# Fitting a nanobody to an acidic face of arsenate reductase

A surface crowded with carboxylates poses a chemical problem: a binder that covers them must replace the water they lose, while also fitting the hydrocarbon between them. The site here, on arsenate reductase from a Xanthomonadales bacterium, was such a surface, built from helices and the loops beside them. All the structures were predicted, and every verdict on binding was computed from them rather than measured.

Target sequence: MLTVYGIKQCDTCRKALKWLEAQGIDHRFHDFRVDGLSADLLQNWLGSPYAGKVVNRRSTTWRQLSDEQRQLEGAELVELLLERPTLIKRPVFTRDEIVAIGFKPAELAEL

Starting nanobody: DVQLQASGGGSVQAGGSLRLSCVASQNISDLQYMGWYRQVPGSQRERVALIVNEEIAYAGSVEGRFTISRDNAKNSIYLQMNNLKPEDSAVYYCRAFLGVAYWGQGTQVTVSS

Here is the predicted structure of the unmutated complex.
Amino acid sequence: MLTVYGIKQCDTCRKALKWLEAQGIDHRFHDFRVDGLSADLLQNWLGSPYAGKVVNRRSTTWRQLSDEQRQLEGAELVELLLERPTLIKRPVFTRDEIVAIGFKPAELAEL
Amino acid sequence: DVQLQASGGGSVQAGGSLRLSCVASQNISDLQYMGWYRQVPGSQRERVALIVNEEIAYAGSVEGRFTISRDNAKNSIYLQMNNLKPEDSAVYYCRAFLGVAYWGQGTQVTVSS
Repeated sequence: MLTVYGIKQCDTCRKALKWLEAQGIDHRFHDFRVDGLSADLLQNWLGSPYAGKVVNRRSTTWRQLSDEQRQLEGAELVELLLERPTLIKRPVFTRDEIVAIGFKPAELAEL
Repeated sequence: DVQLQASGGGSVQAGGSLRLSCVASQNISDLQYMGWYRQVPGSQRERVALIVNEEIAYAGSVEGRFTISRDNAKNSIYLQMNNLKPEDSAVYYCRAFLGVAYWGQGTQVTVSS
């Protein structure tokens, strides 16, 4: 089962969900703001090969951070992401583990 | 709502020790993180110690002197503060996060020279 993590109001997430439906790909959506976001999940993502892609450094939320906040790691970064989930690059596609971050149809077609 | 009650503050001389306690109204294993924060009048609250599952972080100014711990059976976290300095004087707050942040009432720590 493909799980798509993100924020339902985000245009990129909407495009991804519409594309998956059009392809007939079975999936479920997990909204960070509505369905919650666990510390365990974030710790797993930050410990994975995708760790460098989890934070969206192009987001408005990123630009609002202090220099100290931008350098956080470990537990402190998890704390920040739980409080400010718009920092998380989205959508995140998983099958138990991350298989893709961001909506790129060519990459998703190979799943 | 998560309700938090902090205690254990007081007055000590520099070099002394205090142990703060914070009791939560629900199982702390259900919370996303907990921590200790402090505030000097006229300043923002600053993080002192943080526990997220098995990961712990400390502010640099307290590392090696303060220890955060938890006891799930008592729904509590603690802050053992050793080798206290006058600059550690502040109101100390415990904080929990479950979708939003919850704060305890503060407990005053005063360290005299």

Numbering runs sequentially along each chain, not by an antibody scheme. At the start, the binder's Tyr33, Tyr37, Arg47 and Arg95 addressed the target's row of Glu76, Glu79 and Glu83. The binder's CDR2 lay against the target's Asp40, Gln43, Ala75 and Val78, while its Gln32 and Phe97 flanked the target's Leu82. Each trial made one or two swaps in the running best, initially this design.

## Trial 1: Y33K/L50M

The binder's Tyr33, in CDR1, rested on the target's Glu79 and Leu82 and hydrogen-bonded to Glu83, while its Leu50, in CDR2, covered the target's Ala75, Glu76 and Glu79. The pair of swaps was predicted to impair binding severely. No reliable pose emerged. Flexible chains may have replaced the two shaped surfaces poorly despite the added positive charge, but neither swap could be blamed individually.

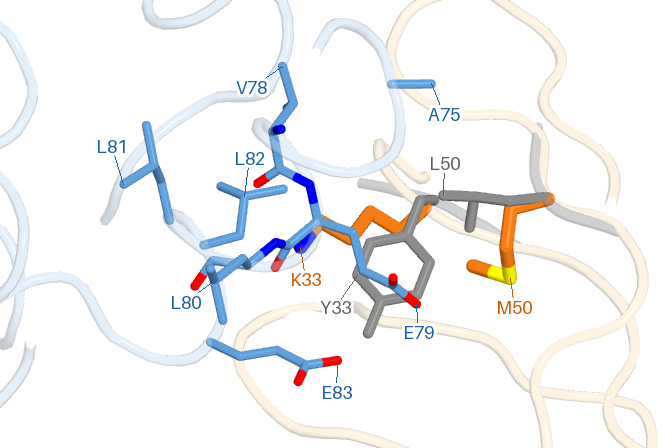
Y33K/L50M overlaid on the starting pose near the target's Ala75, Glu79, Leu82 and Glu83, with old side chains gray, new ones orange and target residues blue. Each close-up shows one of several predicted models, with close polar atoms joined by dashes; the text goes by what most predictions agree on, which may be fewer bonds.

## Trial 2: Y33H

Here the binder's Tyr33 alone changed, exchanging the phenol that touched the target's Glu79, Leu82 and Glu83 for an imidazole. The modelled interaction got stronger, and this became the running best. His33 kept the hydrogen bond to Glu83 and lay against all three residues. A compact ring that could still donate a hydrogen bond apparently suited this spot.

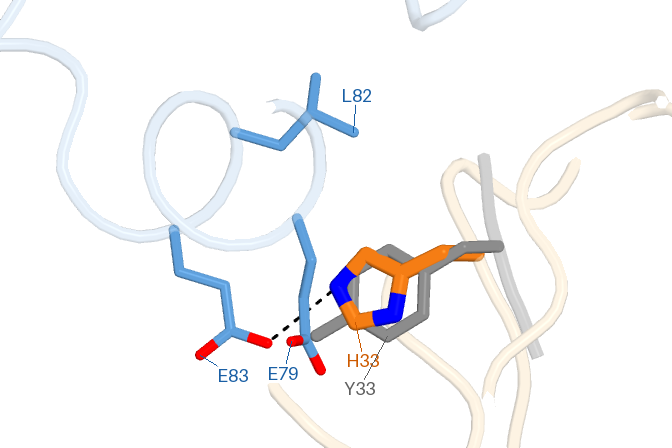
Y33H beside the target's Glu79, Leu82 and Glu83.

## Trial 3: V52L

In CDR2, the binder's Val52 nestled against the target's Ala75 and Val78, its backbone hydrogen-bonded to Gln43. Lengthening it to leucine was expected to reduce affinity, so valine stayed. Leu52 touched the target's Ala39, Val78 and Glu79, but the backbone bond disappeared and the binder's His33 came off the target's Leu82. The larger side chain probably fitted this patch less comfortably.

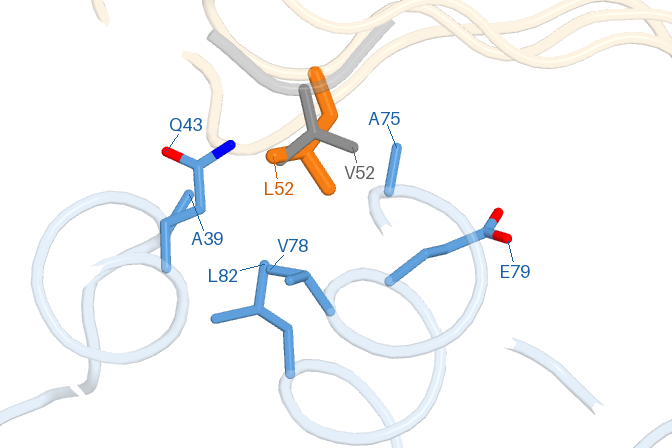
V52L among the target's Ala39, Gln43, Ala75, Val78 and Glu79.

## Trial 4: Q32D/V52L

The binder's Gln32, in CDR1, hydrogen-bonded to the backbone of the target's Leu37 and touched Leu82. It became aspartate, while Val52, on the target's Ala75 and Val78, again became leucine. Predicted binding fell sharply, and the complex could not be placed with confidence. An extra acid may have compounded the poor fit of leucine.

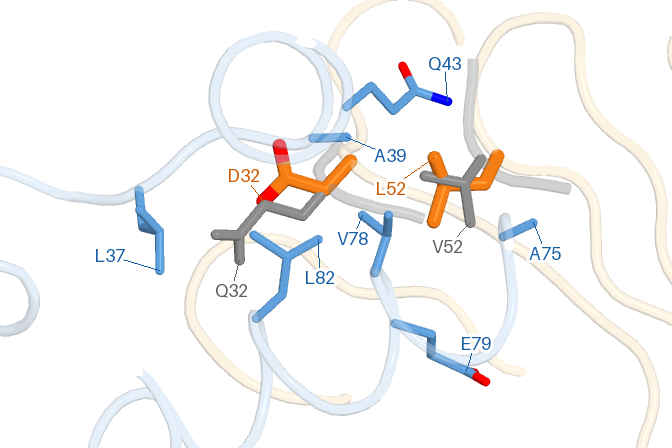
Q32D/V52L with the target's Leu37, Ala39, Gln43, Val78 and Leu82.

## Trial 5: Q32D

The aspartate swap was next made alone, at the binder glutamine that bridged the target's Leu37 backbone and Leu82. It was expected to hurt badly and was dropped. Asp32 still touched Leu82 and bonded to the target's Ala39 backbone instead, while the binder's His33 lost its contact with Leu82. A shorter, negative side chain was plausibly a poor guest on this acidic face.

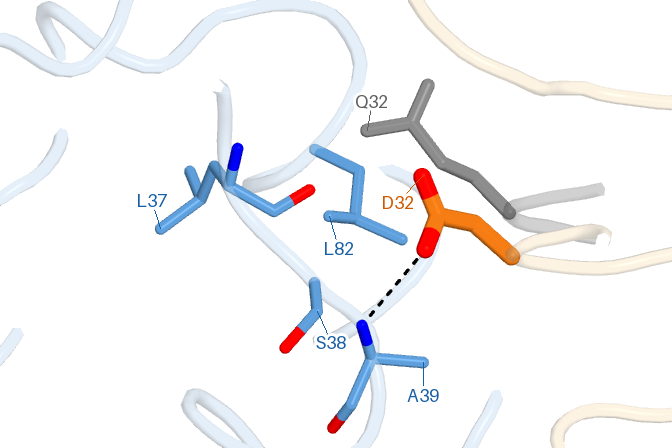
Q32D near the target's Leu37, Ser38, Ala39 and Leu82.

## Trial 6: N53R

The binder's Asn53, in CDR2, hydrogen-bonded to the target's Asp40 and Gln43 and leaned on the latter. With arginine there, the modelled interaction got much weaker. There was no trustworthy pose to inspect, but the small amide may have met its partners at a distance that a long side chain could not reproduce.

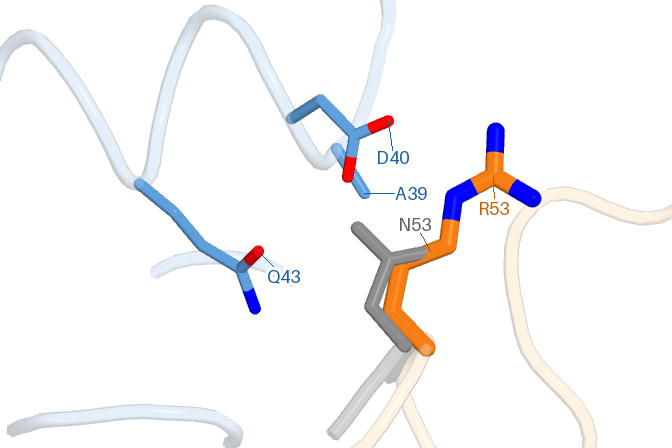
N53R by the target's Ala39, Asp40 and Gln43.

## Trial 7: E55D/I56L

Further along CDR2, the binder's Glu55 lay on the target's Gln43 and Ala75 and bonded to the Ala75 backbone, whereas its Ile56 only grazed Ala75. Together these conservative swaps were predicted to improve binding, and both joined the running best. Asp55 hydrogen-bonded to Gln43, and Leu56 remained peripheral. The shorter acid may have been better placed, though its share of the gain was not isolated.

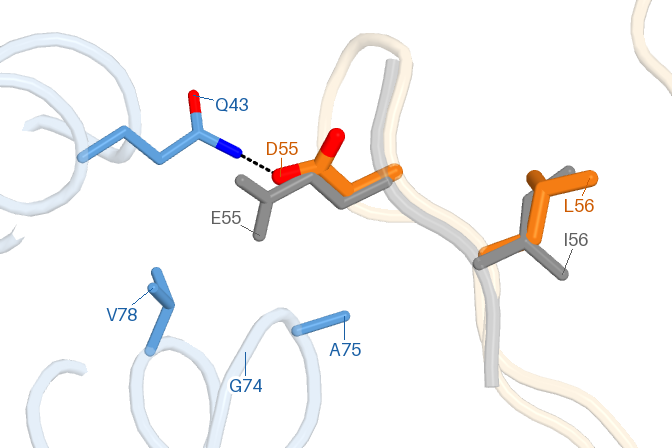
E55D/I56L beside the target's Gln43, Gly74 and Ala75.

## Trial 8: H33Y/G99R

The binder's His33, on the target's Glu79, Leu82 and Glu83, returned to tyrosine, and its Gly99, a CDR3 residue with no lasting target contact, became arginine. This combination was expected to enhance affinity and was carried forward.

Tyr33 resumed its original contacts, and Arg99 hydrogen-bonded to the backbone of the target's Val34 and Asp35. The binder's Gln32 shifted from the target's Leu37 to touch Ser38 and bond to the Ala39 backbone, and the binder's Tyr37 regained its bond to the target's Glu79. Guanidinium pairs well with exposed carbonyls, so a new anchor was a plausible explanation, although the swaps were not tested separately here.

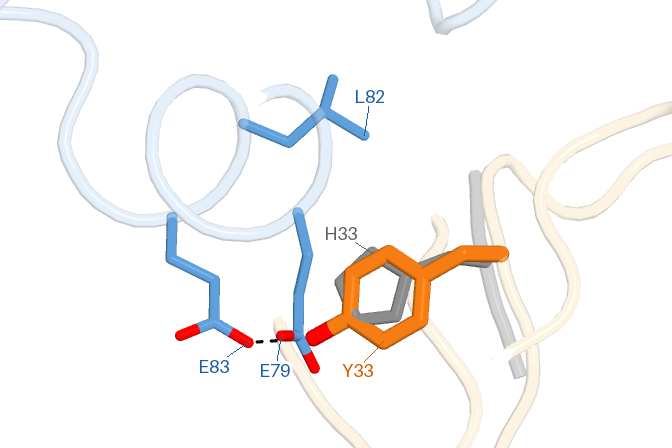
The H33Y swap against the target's Glu79, Leu82 and Glu83.

## Trial 9: F97R

In CDR3, the binder's Phe97 lay over the target's Leu82 and Glu83. Arginine left predicted binding essentially unchanged, and phenylalanine was retained. Arg97 still touched Leu82, bonded to its backbone and formed a salt bridge with Glu83, but the binder's Arg99 let go of the target's Val34. The gains and losses may simply have cancelled.

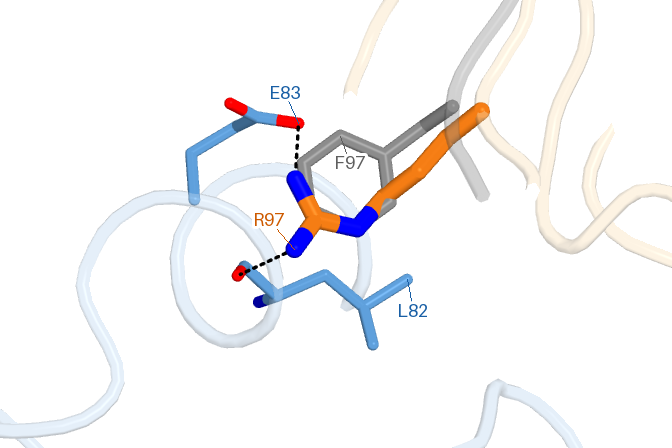
F97R over the target's Leu82 and Glu83.

## Trial 10: N53Y/R99L

Both swaps concerned hydrogen-bonding residues of the binder: Asn53, paired with the target's Asp40 and Gln43, and Arg99, paired with the backbone of the target's Val34 and Asp35. The computed affinity dropped steeply, and no convincing pose was found. Leucine's side chain cannot hydrogen-bond and tyrosine is far bulkier than asparagine, so either could have been responsible.

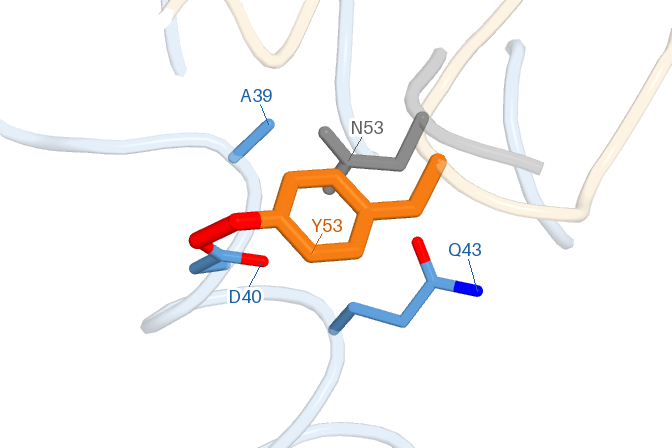
The N53Y swap near the target's Ala39, Asp40 and Gln43.

## Trial 11: D55E/R99G

Two binder positions reverted: Asp55, bonded to the target's Gln43, and Arg99, bonded to the target's Val34 and Asp35 backbone. This was predicted to impair binding greatly. Glu55 kept a bond to Gln43, but Gly99 made no stable contact, and the binder's Gln32 slipped from the target's Ser38 and Ala39 back to Leu37. The pattern pointed toward the missing arginine, without excluding a cost from the longer acid.

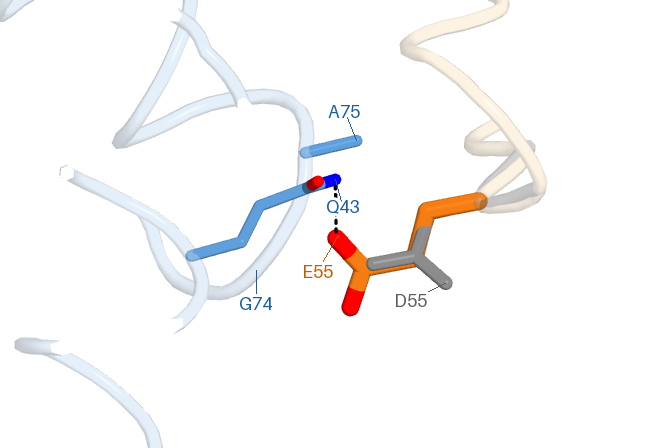
The D55E swap beside the target's Gln43, Gly74 and Ala75.

## Trial 12: N53R

The binder's Asn53, still bonded to the target's Asp40 and Gln43, was changed to arginine in the updated running best. Again the swap was expected to hurt a great deal. This time a pose was available: Arg53 lay on both residues and formed a salt bridge with Asp40, but lacked the bond to Gln43, and the binder's Arg95 lost its salt bridge to the target's Glu79. Accommodating the long side chain seemingly disturbed more than the new ion pair repaid.

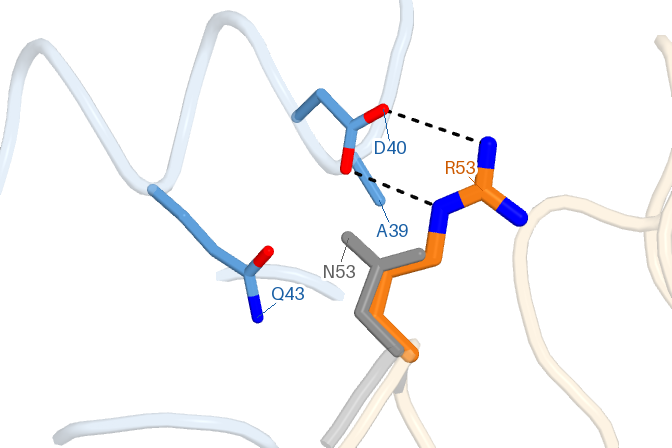
N53R with the target's Ala39, Asp40 and Gln43.

## Trial 13: Y33A/R95T

The binder's Tyr33 covered the target's Glu79 and Leu82 and bonded to Glu83, while its Arg95, in CDR3, formed salt bridges with both glutamates. Shortening the two made the modelled interaction far weaker, with no dependable pose. Losing a ring and a charge together probably left the central acids without adequate partners.

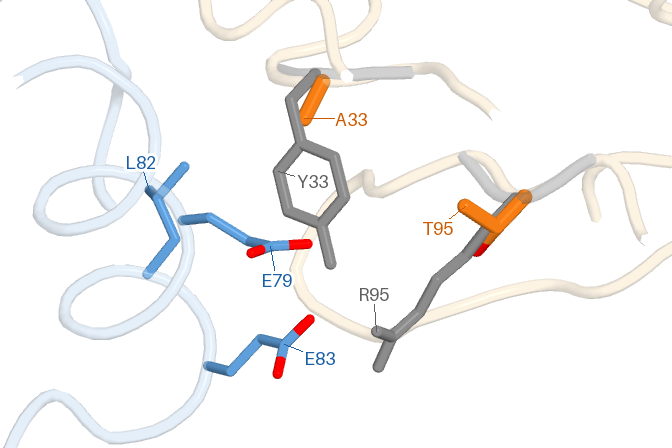
Y33A/R95T overlaid on the earlier pose at the target's Glu79, Leu82 and Glu83.

## Trial 14: V52L

Leucine was tried alone in the current background, where the binder's Val52 still touched the target's Ala75 and Val78 and made its backbone bond to Gln43. The swap was expected to reduce affinity substantially. Leu52 reached all three residues and the target's Ala39 too, yet the backbone bond was again absent. Wider contact apparently could not compensate for it.

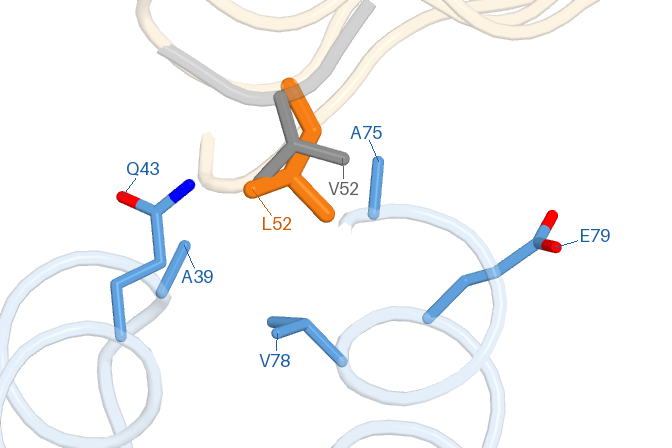
V52L amid the target's Ala39, Gln43, Ala75 and Val78.

## Trial 15: Y33F/F97M

These swaps altered two binder rings that met the target's Leu82 and Glu83: Tyr33, which hydrogen-bonded to the glutamate, and Phe97, which lay against it. Binding was predicted to suffer heavily. Phe33 stayed on the target's Glu79 and Leu82, and Met97 on Leu82, but neither engaged Glu83. Neglecting that carboxylate was the likely cost, though it could not be apportioned between the swaps.

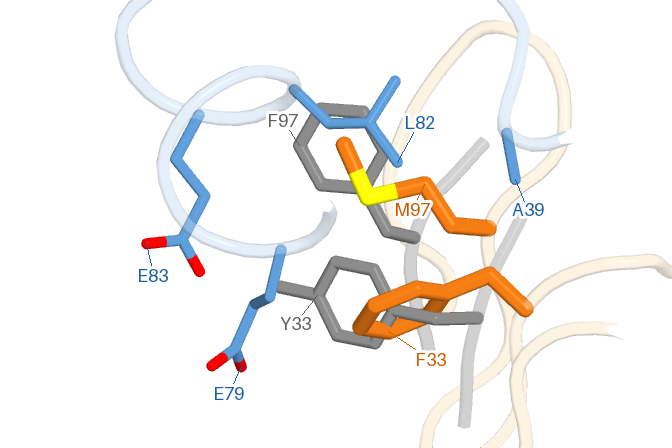
Y33F/F97M around the target's Glu79, Leu82 and Glu83.

## Trial 16: R95K

The binder's Arg95, salt-bridged to the target's Glu79 and Glu83, was exchanged for the other long cation. Lysine was expected to help, and it entered the running best. Lys95 made the same salt bridges, so the contacts did not explain the gain. Its smaller head group may have settled more easily between the acids.

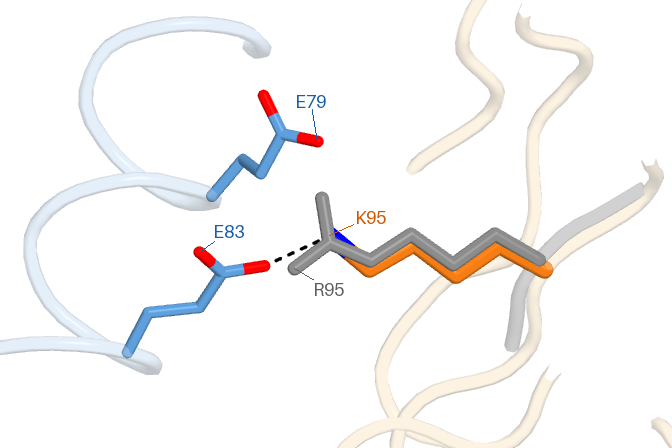
R95K facing the target's Glu79 and Glu83.

## Trial 17: V52L/F97R

The binder's Val52, bonded through its backbone to the target's Gln43, and its Phe97, resting on the target's Leu82 and Glu83, changed together. The modelled interaction weakened markedly, and the running best stood. Leu52 spread across the target's surface but again lacked the backbone bond. Arg97 bonded to the Leu82 backbone and paired with Glu83, while the binder's Arg99 lost its bond to the target's Asp35. Given the earlier single swaps, leucine was the likelier cause.

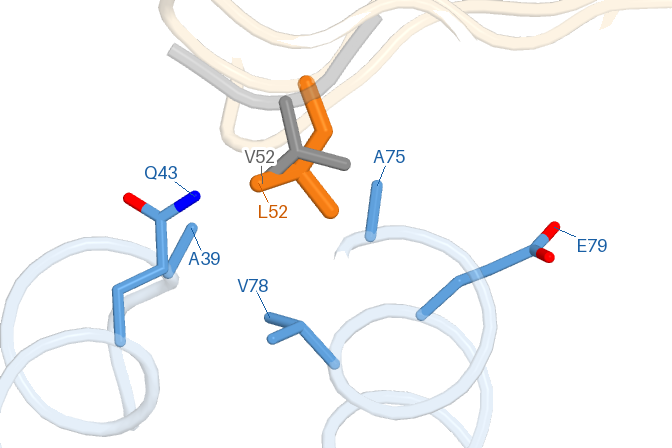
The V52L swap with the target's Ala39, Gln43, Ala75, Val78 and Glu79.

## What this target wants from a binder

The best design overall came from trial 16 and differed from the start by E55D/I56L/R95K/G99R. Its interface was modelled with confidence, and it was predicted to bind far better than the starting nanobody.

Final nanobody: DVQLQASGGGSVQAGGSLRLSCVASQNISDLQYMGWYRQVPGSQRERVALIVNEDLAYAGSVEGRFTISRDNAKNSIYLQMNNLKPEDSAVYYCKAFLRVAYWGQGTQVTVSS

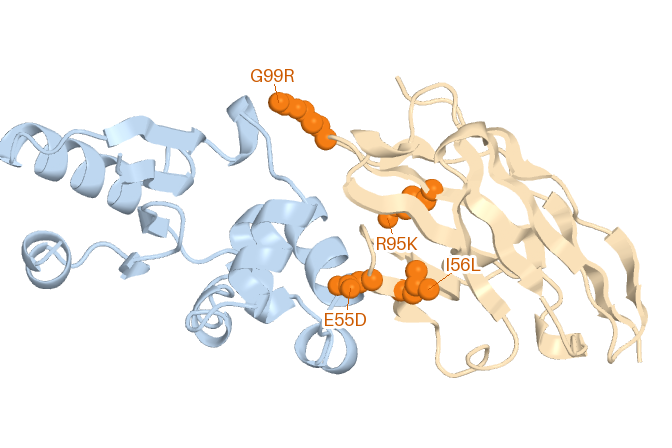
The whole final complex, with the target pale blue, the binder pale orange and side chains that differ from the start as orange spheres.

At the target's Glu79 and Glu83, the predictions favored a cation at binder position 95, lysine over arginine, and a hydrogen-bonding ring at 33, either tyrosine or histidine. Binder position 97 accepted phenylalanine or arginine, both able to engage the target's Leu82 and Glu83. The binder's Tyr37, Arg47 and Leu50 also served the glutamate row, but were never varied alone.

Toward the target's Asp40, Gln43 and Ala75, the predictions favored compact binder residues: valine at 52, asparagine at 53 and aspartate at 55, the last introduced alongside Leu56. At the target's loop, they favored neutral glutamine at binder position 32 and designs with arginine at 99 reaching the backbone.

The things to avoid, by these predictions, were an acid at binder position 32, extra bulk at 52 or 53, and combinations that stripped the central glutamates of partners. Positive charge was not enough by itself: it appeared useful only where it fitted without displacing existing hydrogen bonds and salt bridges.